# Fitting a Helical Minibinder to an Acetyltransferase

How can a binder cover exposed hydrophobic side chains while satisfying the charged groups scattered among them? That is the problem at this site on ribosomal protein S18-alanine N-acetyltransferase from an Armatimonadota bacterium, where tryptophans and isoleucines lie beside acids and arginines.

Target sequence: MRLEDIEHVSRLERRCYTLPWSSSAYVTEVGNPNAYYITAQDSHGTIVGYAGMWVIMDEVHITTIAVDPDRRGLKIGERLLMDILEEGISRGATRATLEVRERNTVAHNLYLKYGFEDVAVRKNYYSDNGENAVIMWANNLVSPEYQAMLRDHKQRLIAGS

Starting 63-residue binder: MDRIAIHLLELLKTSYEAFKESGSIKDYRFFKHSYDKTFEYLSQNYGEENAKRILEKLFKELN

Computed backbone of the complex, before any changes:
């Protein structure tokens, strides 16, 4: 994600989330050495998704994964998650965590597919509607089993594109 | 306080409350891990004395 992408990302985020980050928050994140923010673009260069994380010591903390509502079902979210996890591993992360809205079953199923497990439920976590958050963790990102699964998922994504 | 510190403190609070509710070894391990990582981050960015003070204040409010 570049500074020039932020206006486009901010417009897309207002379509994806009821509690969007400000443009100034994204400017801060682009300059943050602990952060990693990416965009997904179509063949015309249109931003159709984005994702971001912090790498905190040996942990990936995923801050956002978002896909244009009109482009869902094309595995864009899975490709973004894959890139985030690969970058986290390359930076020395051994585990990853995220928070997901309890009712977001599509995202929750994607995270289960990538080895995330439910750890806790935080009641009334989201201030817009009082929705619960599910806290998920993927442990042992460096294990041979996890690395093999990640490679297999990546090969299936490439073959299906 | 920076956004990462705020995030880690909220995650620590959640892991503590989960452990208090369940009493399980799994929840204790996640709570202890969250505590150790939050303390390490706060110590590196704010100094050890401030990290202790911040965490003491948090647990005073939770109890």
């Amino acid at each position: 994600m570049r500074l020039e992408d932020i206006e486009h990302v901010s417009r897309l985020e207002r379509r994806c989330y009821t509690l969007p980050w400000s443009s100034s928050a994204y400017v801060t994140e682009v300059g943050n050495p602990n952060a990693y923010y990416i965009t997904a673009q179509d063949s015309h260069g249109t931003i159709v998704g984005y994702a971001g994380m912090w790498v905190i010591m040996d942990e990936v903390h995923i801050t956002t994964i978002a896909v244009d509502p009109d482009r869902r079902g094309l595995k864009i979210g899975e490709r973004l998650l894959m890139d985030i996890l690969e970058e986290g591993i390359s930076r020395g992360a051994t585990r990853a965590t995220l928070e997901v809205r309890e009712r977001n079953t599509v995202a929750h199923n994607l995270y289960l597919k990538y080895g995330f497990e439910d750890v806790a439920v935080r009641k009334n976590y989201y201030s817009d509607n009082g929705e619960n958050a599910v806290i998920m963790w993927a442990n042992n990102l460096v294990s041979p089993e996890y690395q093999a699964m990640l490679r297999d998922h990546k090969q299936r994504l490439i073959a299906g594109s | 306080m920076d956004r990462i510190a705020i995030h880690l403190l909220e995650l620590l609070k959640t892991s503590y409350e989960a452990f208090k509710e369940s009493g399980s070894i799994k929840d204790y391990r996640f709570f202890k891990h969250s505590y150790d990582k939050t303390f390490e981050y706060l110590s590196q960015n704010y100094g050890e004395e401030n990290a202790k003070r911040i965490l003491e204040k948090l647990f005073k409010e939770l109890n």

All structures and outcomes here are computed predictions about the interface, not measurements. Each mutant is made from, and compared with, the best design so far, called the incumbent.

## The rim and the polar patch

Is E17->K beneficial, detrimental or neutral?

Prediction: Strongly detrimental. The binder's E17, on helix 1, has no lasting target contact, yet the mutant cannot be placed reliably. Contacts do not explain this, though lysine may be repelled by the target's nearby R122.

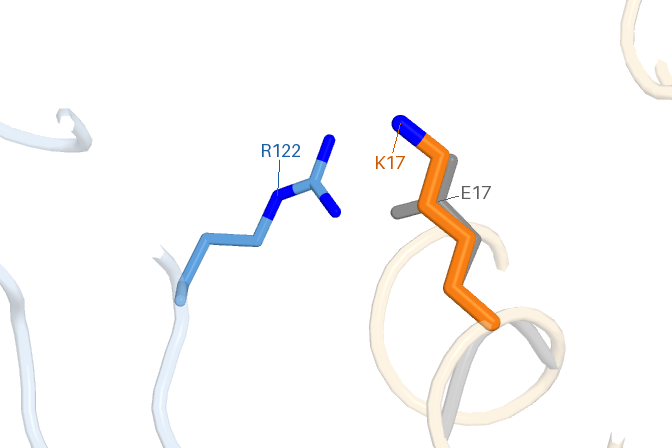
E17->K near target R122, overlaid on the incumbent's pose, with the old side chain gray, the new one orange and the target blue. These views use one predicted model apiece and draw its polar contacts as dashes; the text follows the consensus of the predictions, so the two can differ.

What does H33->N do to binding?

Prediction: Improvement, and a large one. On helix 2, histidine hydrogen-bonds to the target's E59 and rests against its R95. Asparagine keeps only the hydrogen bond, so no added contact explains the gain; a compact amide may simply fit better between these charges. This mutant becomes the incumbent.

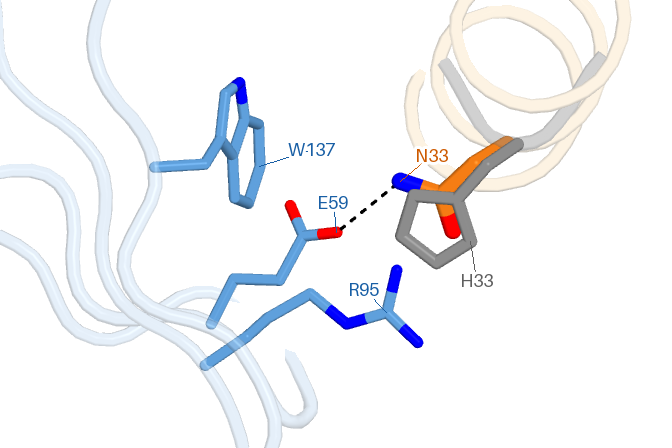
H33->N with target E59, R95 and W137.

Will K26->S, F30->Y and N33->Q let the binder engage the target more strongly?

Prediction: No, much less strongly. Along helix 2, serine gives up a faint touch on target D118, and tyrosine keeps target V119 but loses W137. Glutamine drops the bond to target E59 and only grazes R95. New packing of binder Y41 on target M57 does not compensate, and no single mutation can be blamed.

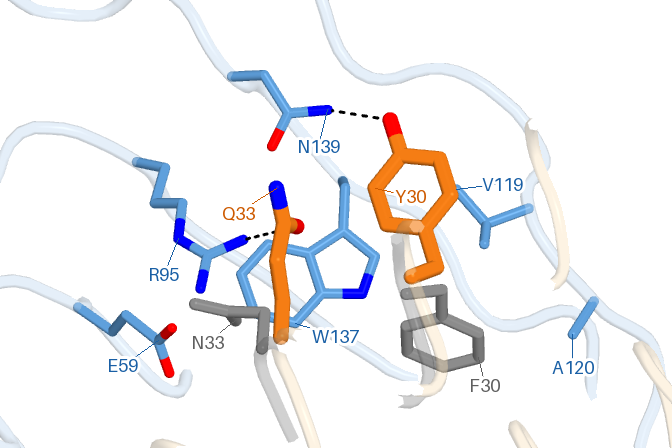
F30->Y and N33->Q with target E59, R95, V119 and W137.

Do H7->L, L11->Q and E40->V make this a better binder?

Prediction: No, a far worse one, with no dependable pose. Leucine cannot reproduce H7's hydrogen bond to target H61, glutamine puts a polar group where L11 covers target I135, and valine shortens the side chain lying on target M57. Any of these could contribute.

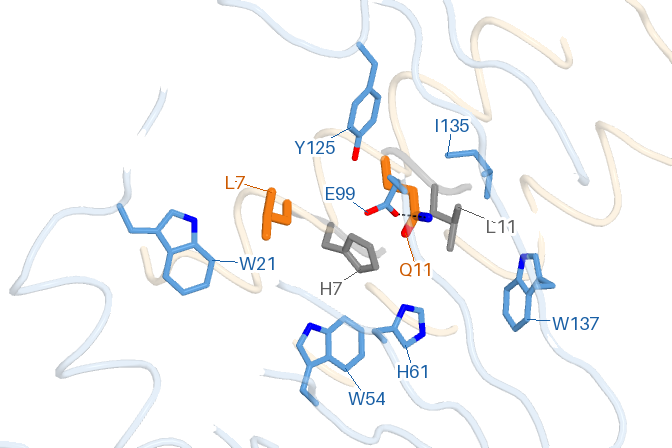
H7->L and L11->Q with target W54, H61 and I135.

## Helix 2 and the target's M57 loop

Which label suits E40->Q: beneficial, detrimental or neutral?

Prediction: Neutral. Both side chains lie against the target's M57, suggesting that the charge matters little here. The incumbent keeps E40.

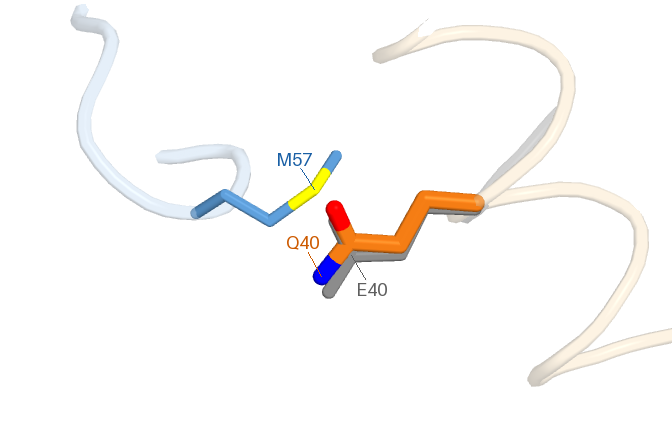
E40->Q beside target M57.

What verdict describes the effect of Y41->R?

Prediction: Decline, a steep one. The binder's Y41 only brushes target I56 and M57, yet arginine leaves the pose uncertain. The ring may shelter this hydrophobic edge or support the binder's own fold.

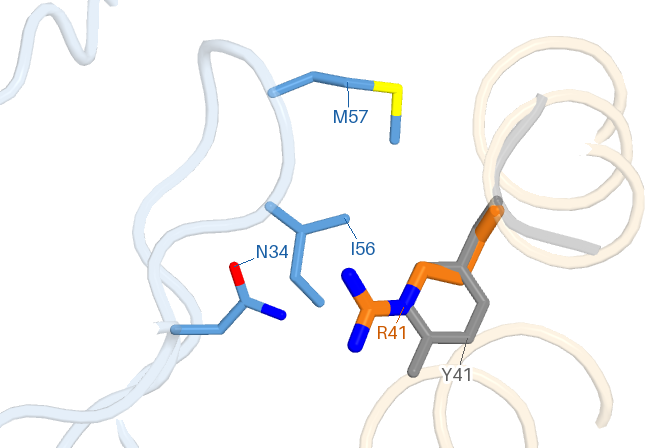
Y41->R overlaid on the incumbent's pose, near target I56 and M57.

Will K37->E strengthen the binder's hold?

Prediction: No, it weakens it greatly, and no convincing pose emerges. The binder's K37 lies along target M57 and E59 and forms a salt bridge with D58. Glutamate would bring a negative charge to those two acids, probably replacing attraction with repulsion.

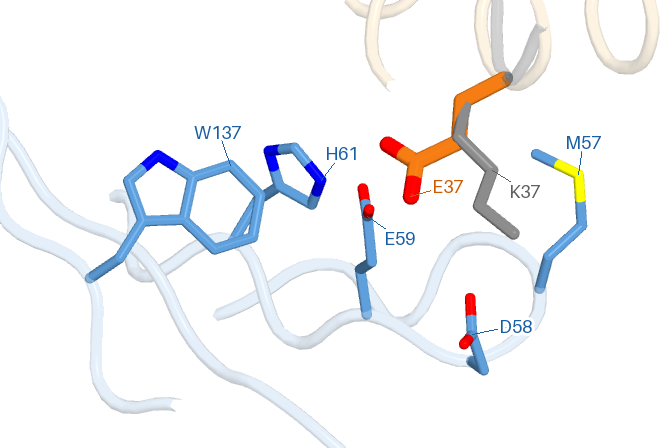
K37->E overlaid on the incumbent's pose, near target M57, D58 and E59.

## From the target's V119 strand to its acidic loop

Does F30->I make for a better binder?

Prediction: No, a worse one. The binder's phenylalanine spans target V119 and W137, while isoleucine reaches only V119. A short, branched side chain seems a poor substitute for the flat ring.

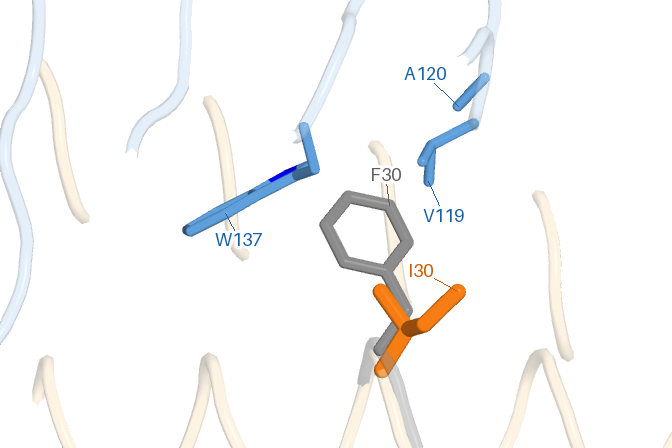
F30->I with target V119, A120 and W137.

Are E10->R, D27->S and E40->Q together beneficial, detrimental or neutral?

Prediction: Beneficial, and all three enter the incumbent. Arginine trades E10's salt bridge with target R122 for a glancing contact, serine loses a faint touch on target V119, and Q40 stays on target M57. Meanwhile, binder K26 gains packing on V119 and a hydrogen bond to the backbone of target D118, which may account for the advance. E40->Q is neutral alone, which points toward the other two without separating them.

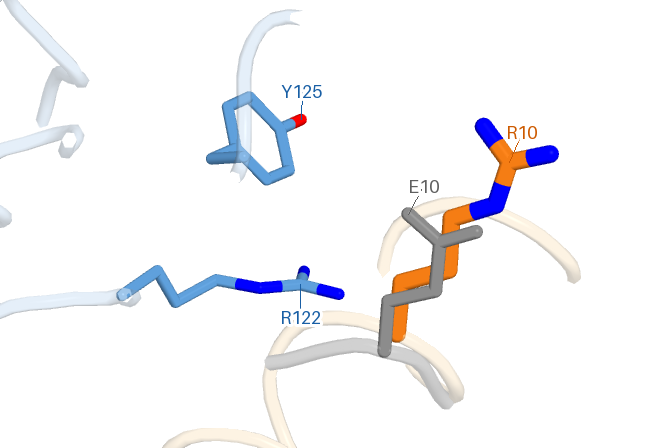
E10->R with target R122 and Y125.

What follows from Y41->S?

Prediction: Decline. Serine still skims target M57 but no longer reaches I56. Since arginine also fares poorly, the binder's ring probably supplies hydrophobic bulk that its light contacts understate.

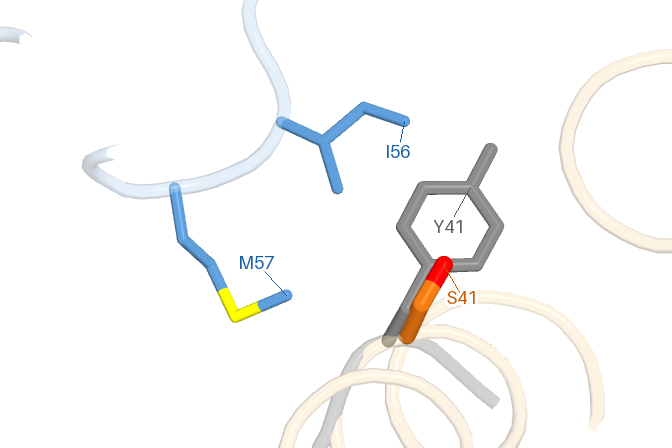
Y41->S beside target I56 and M57.

Will K37->Y let the binder grip more tightly?

Prediction: No, far less tightly, and its placement becomes unreliable. Tyrosine could offer packing but cannot form lysine's salt bridge with target D58. Together with the glutamate mutant, this suggests a need for a flexible, positive side chain.

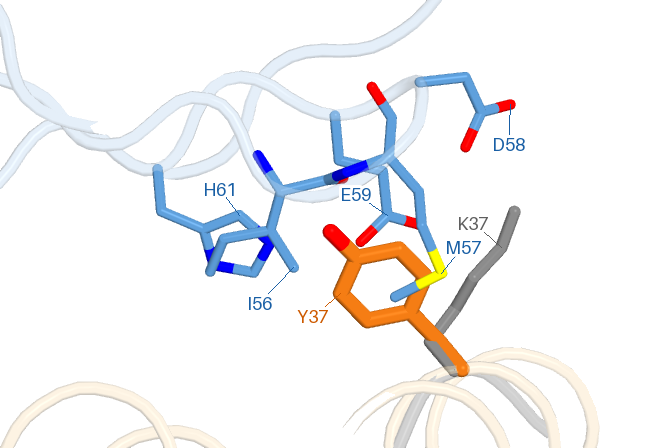
K37->Y overlaid on the incumbent's pose, near target M57, D58 and E59.

Do A5->S, L11->M and F30->Y improve this binder?

Prediction: No, they make it worse. Binder position 5 has no stable contact either way. Methionine exchanges L11's packing on target I135 for light touches on T97, E99, I135 and W137. The incumbent's F30 now covers target V119, A120, I135 and W137, whereas tyrosine keeps only V119 and W137. Binder K26 also slips off V119. Looser packing is a plausible cause, but the mutations cannot be judged separately.

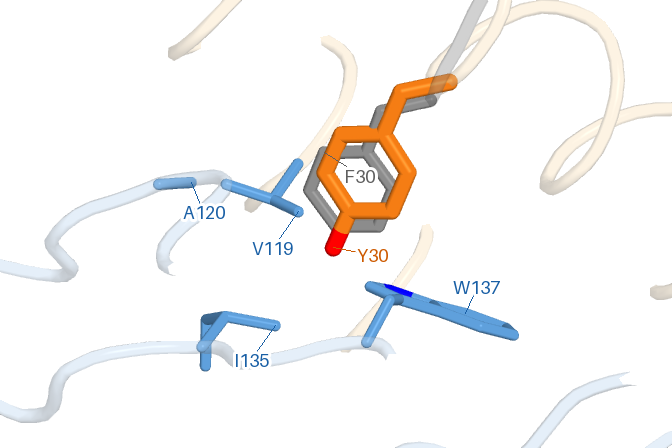
F30->Y with target V119, A120, I135 and W137.

Is F30->L best called beneficial, detrimental or neutral?

Prediction: Detrimental. Leucine holds target V119 and W137 but loses A120 and I135. Like isoleucine, it is hydrophobic yet covers less, so shape appears to matter.

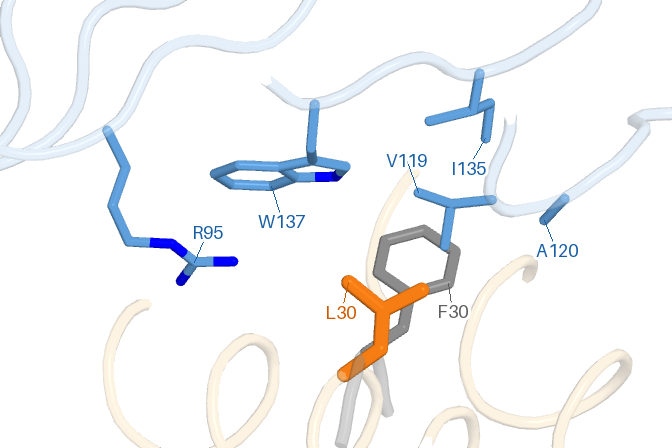
F30->L with target V119, A120, I135 and W137.

## Helix 1 and the target's W54

Which word sums up R3->E?

Prediction: Decline, by a wide margin. The binder's arginine rests on target A25 and W54, and glutamate retains only W54. Its shorter reach and its negative charge near target E29 may both count against it.

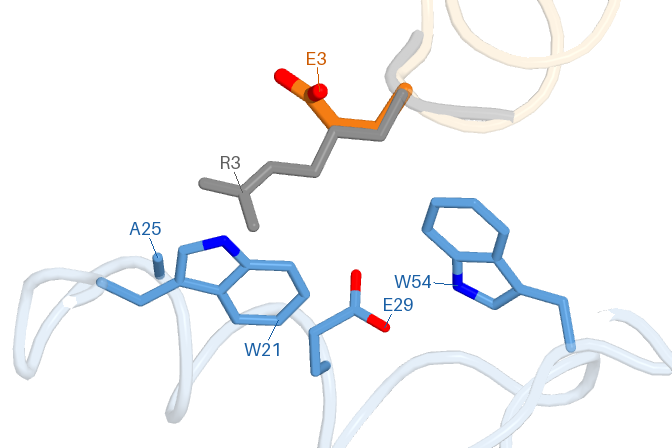
R3->E with target A25, E29 and W54.

Will I4->V, L11->I and E21->D give stronger engagement?

Prediction: No, much weaker, although each mutation is conservative. Valine still sits on target W54 and I56. Isoleucine loses L11's hold on target I135 and merely grazes H61 and E99, while aspartate loses a slight contact with target K123. The lost I135 packing is a suspect, but it is not isolated.

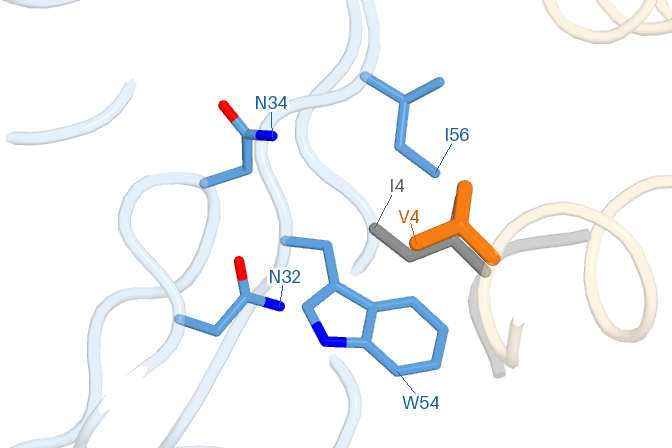
I4->V with target W54 and I56.

Do R3->Q, I4->L and K37->G yield a better binder?

Prediction: No, a much worse one that lacks a trustworthy pose. The first two alter side chains resting on target W54. Glycine removes the salt bridge to target D58 and may loosen helix 2. The other K37 mutants suggest that this loss could be enough, though it is untested alone.

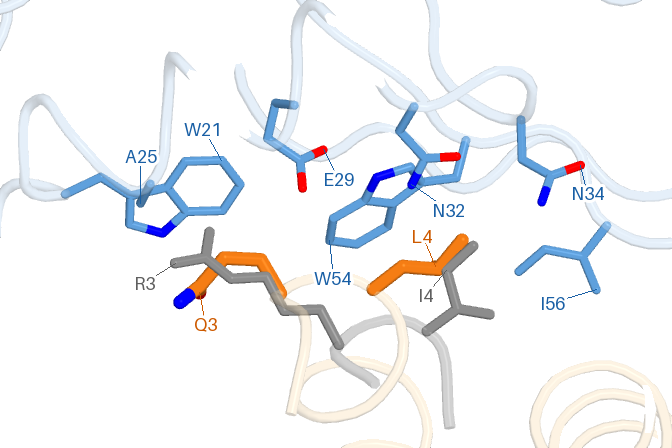
R3->Q and I4->L with target A25, W54 and I56.

Does R3->M count as beneficial, detrimental or neutral?

Prediction: Neutral, so the incumbent keeps R3. Methionine stays on target W54 and contacts W21 in place of A25. Positive charge thus seems dispensable, provided the side chain is long and not acidic.

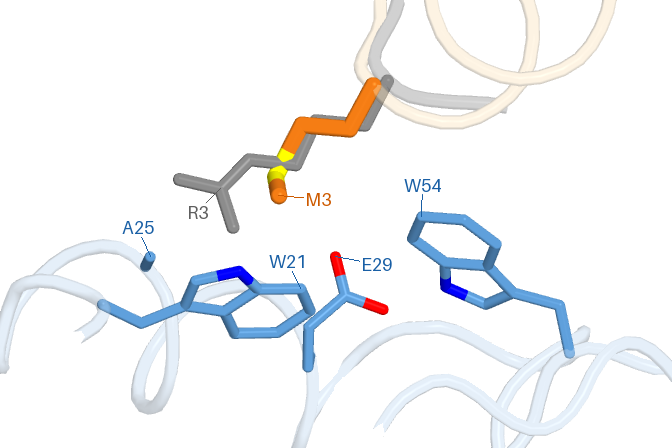
R3->M with target W21, A25 and W54.

How does H7->Y affect binding?

Prediction: Decline, and a large one. Like histidine, tyrosine packs on target W54 and H61 and hydrogen-bonds to H61, and binder R3 even adds contact with target W21. The contacts leave the result unexplained, although the larger ring may strain the fit.

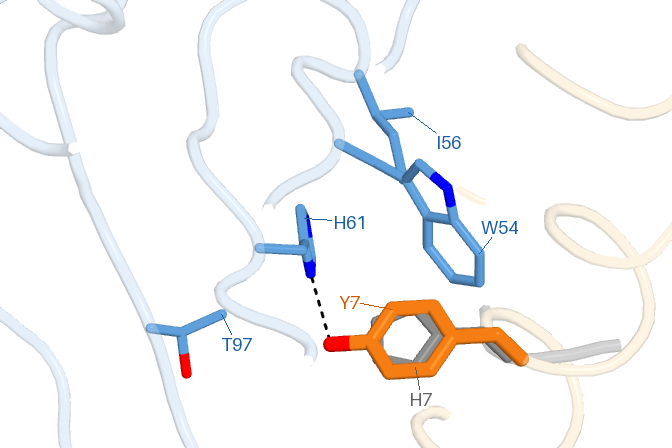
H7->Y with target W54, I56 and H61.

## What this target wants

The best design carries E10->R, D27->S, H33->N and E40->Q. It has a confidently modelled interface and is predicted to be far better than the starting binder.

Final sequence: MDRIAIHLLRLLKTSYEAFKESGSIKSYRFFKNSYDKTFQYLSQNYGEENAKRILEKLFKELN

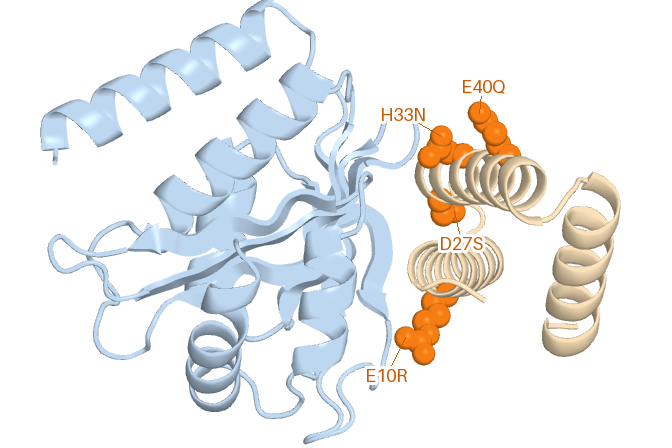
The final complex, with the target pale blue, the binder pale orange and the side chains changed from the start as orange spheres.

On helix 1, the predictions favor a long, non-acidic side chain at position 3 against target W54, and histidine at 7 bonded to target H61. Binder I4 and L8 cover target I56, L11 covers I135, and T14 hydrogen-bonds to R122, although none of these four is tested alone.

On helix 2, they favor phenylalanine at 30 across the target's V119 and W137 patch, with binder K26 reaching the backbone of target D118. Position 33 does best with asparagine, which in the final design hydrogen-bonds to both target E59 and R95. Lysine at 37 pairs with target D58, and tyrosine is preferred at 41. Position 40 accepts glutamate or glutamine against target M57.

The predictions argue against glutamate at binder positions 3 and 37, lysine at 17, tyrosine at 7 or 37, leucine or isoleucine at 30, and arginine or serine at 41.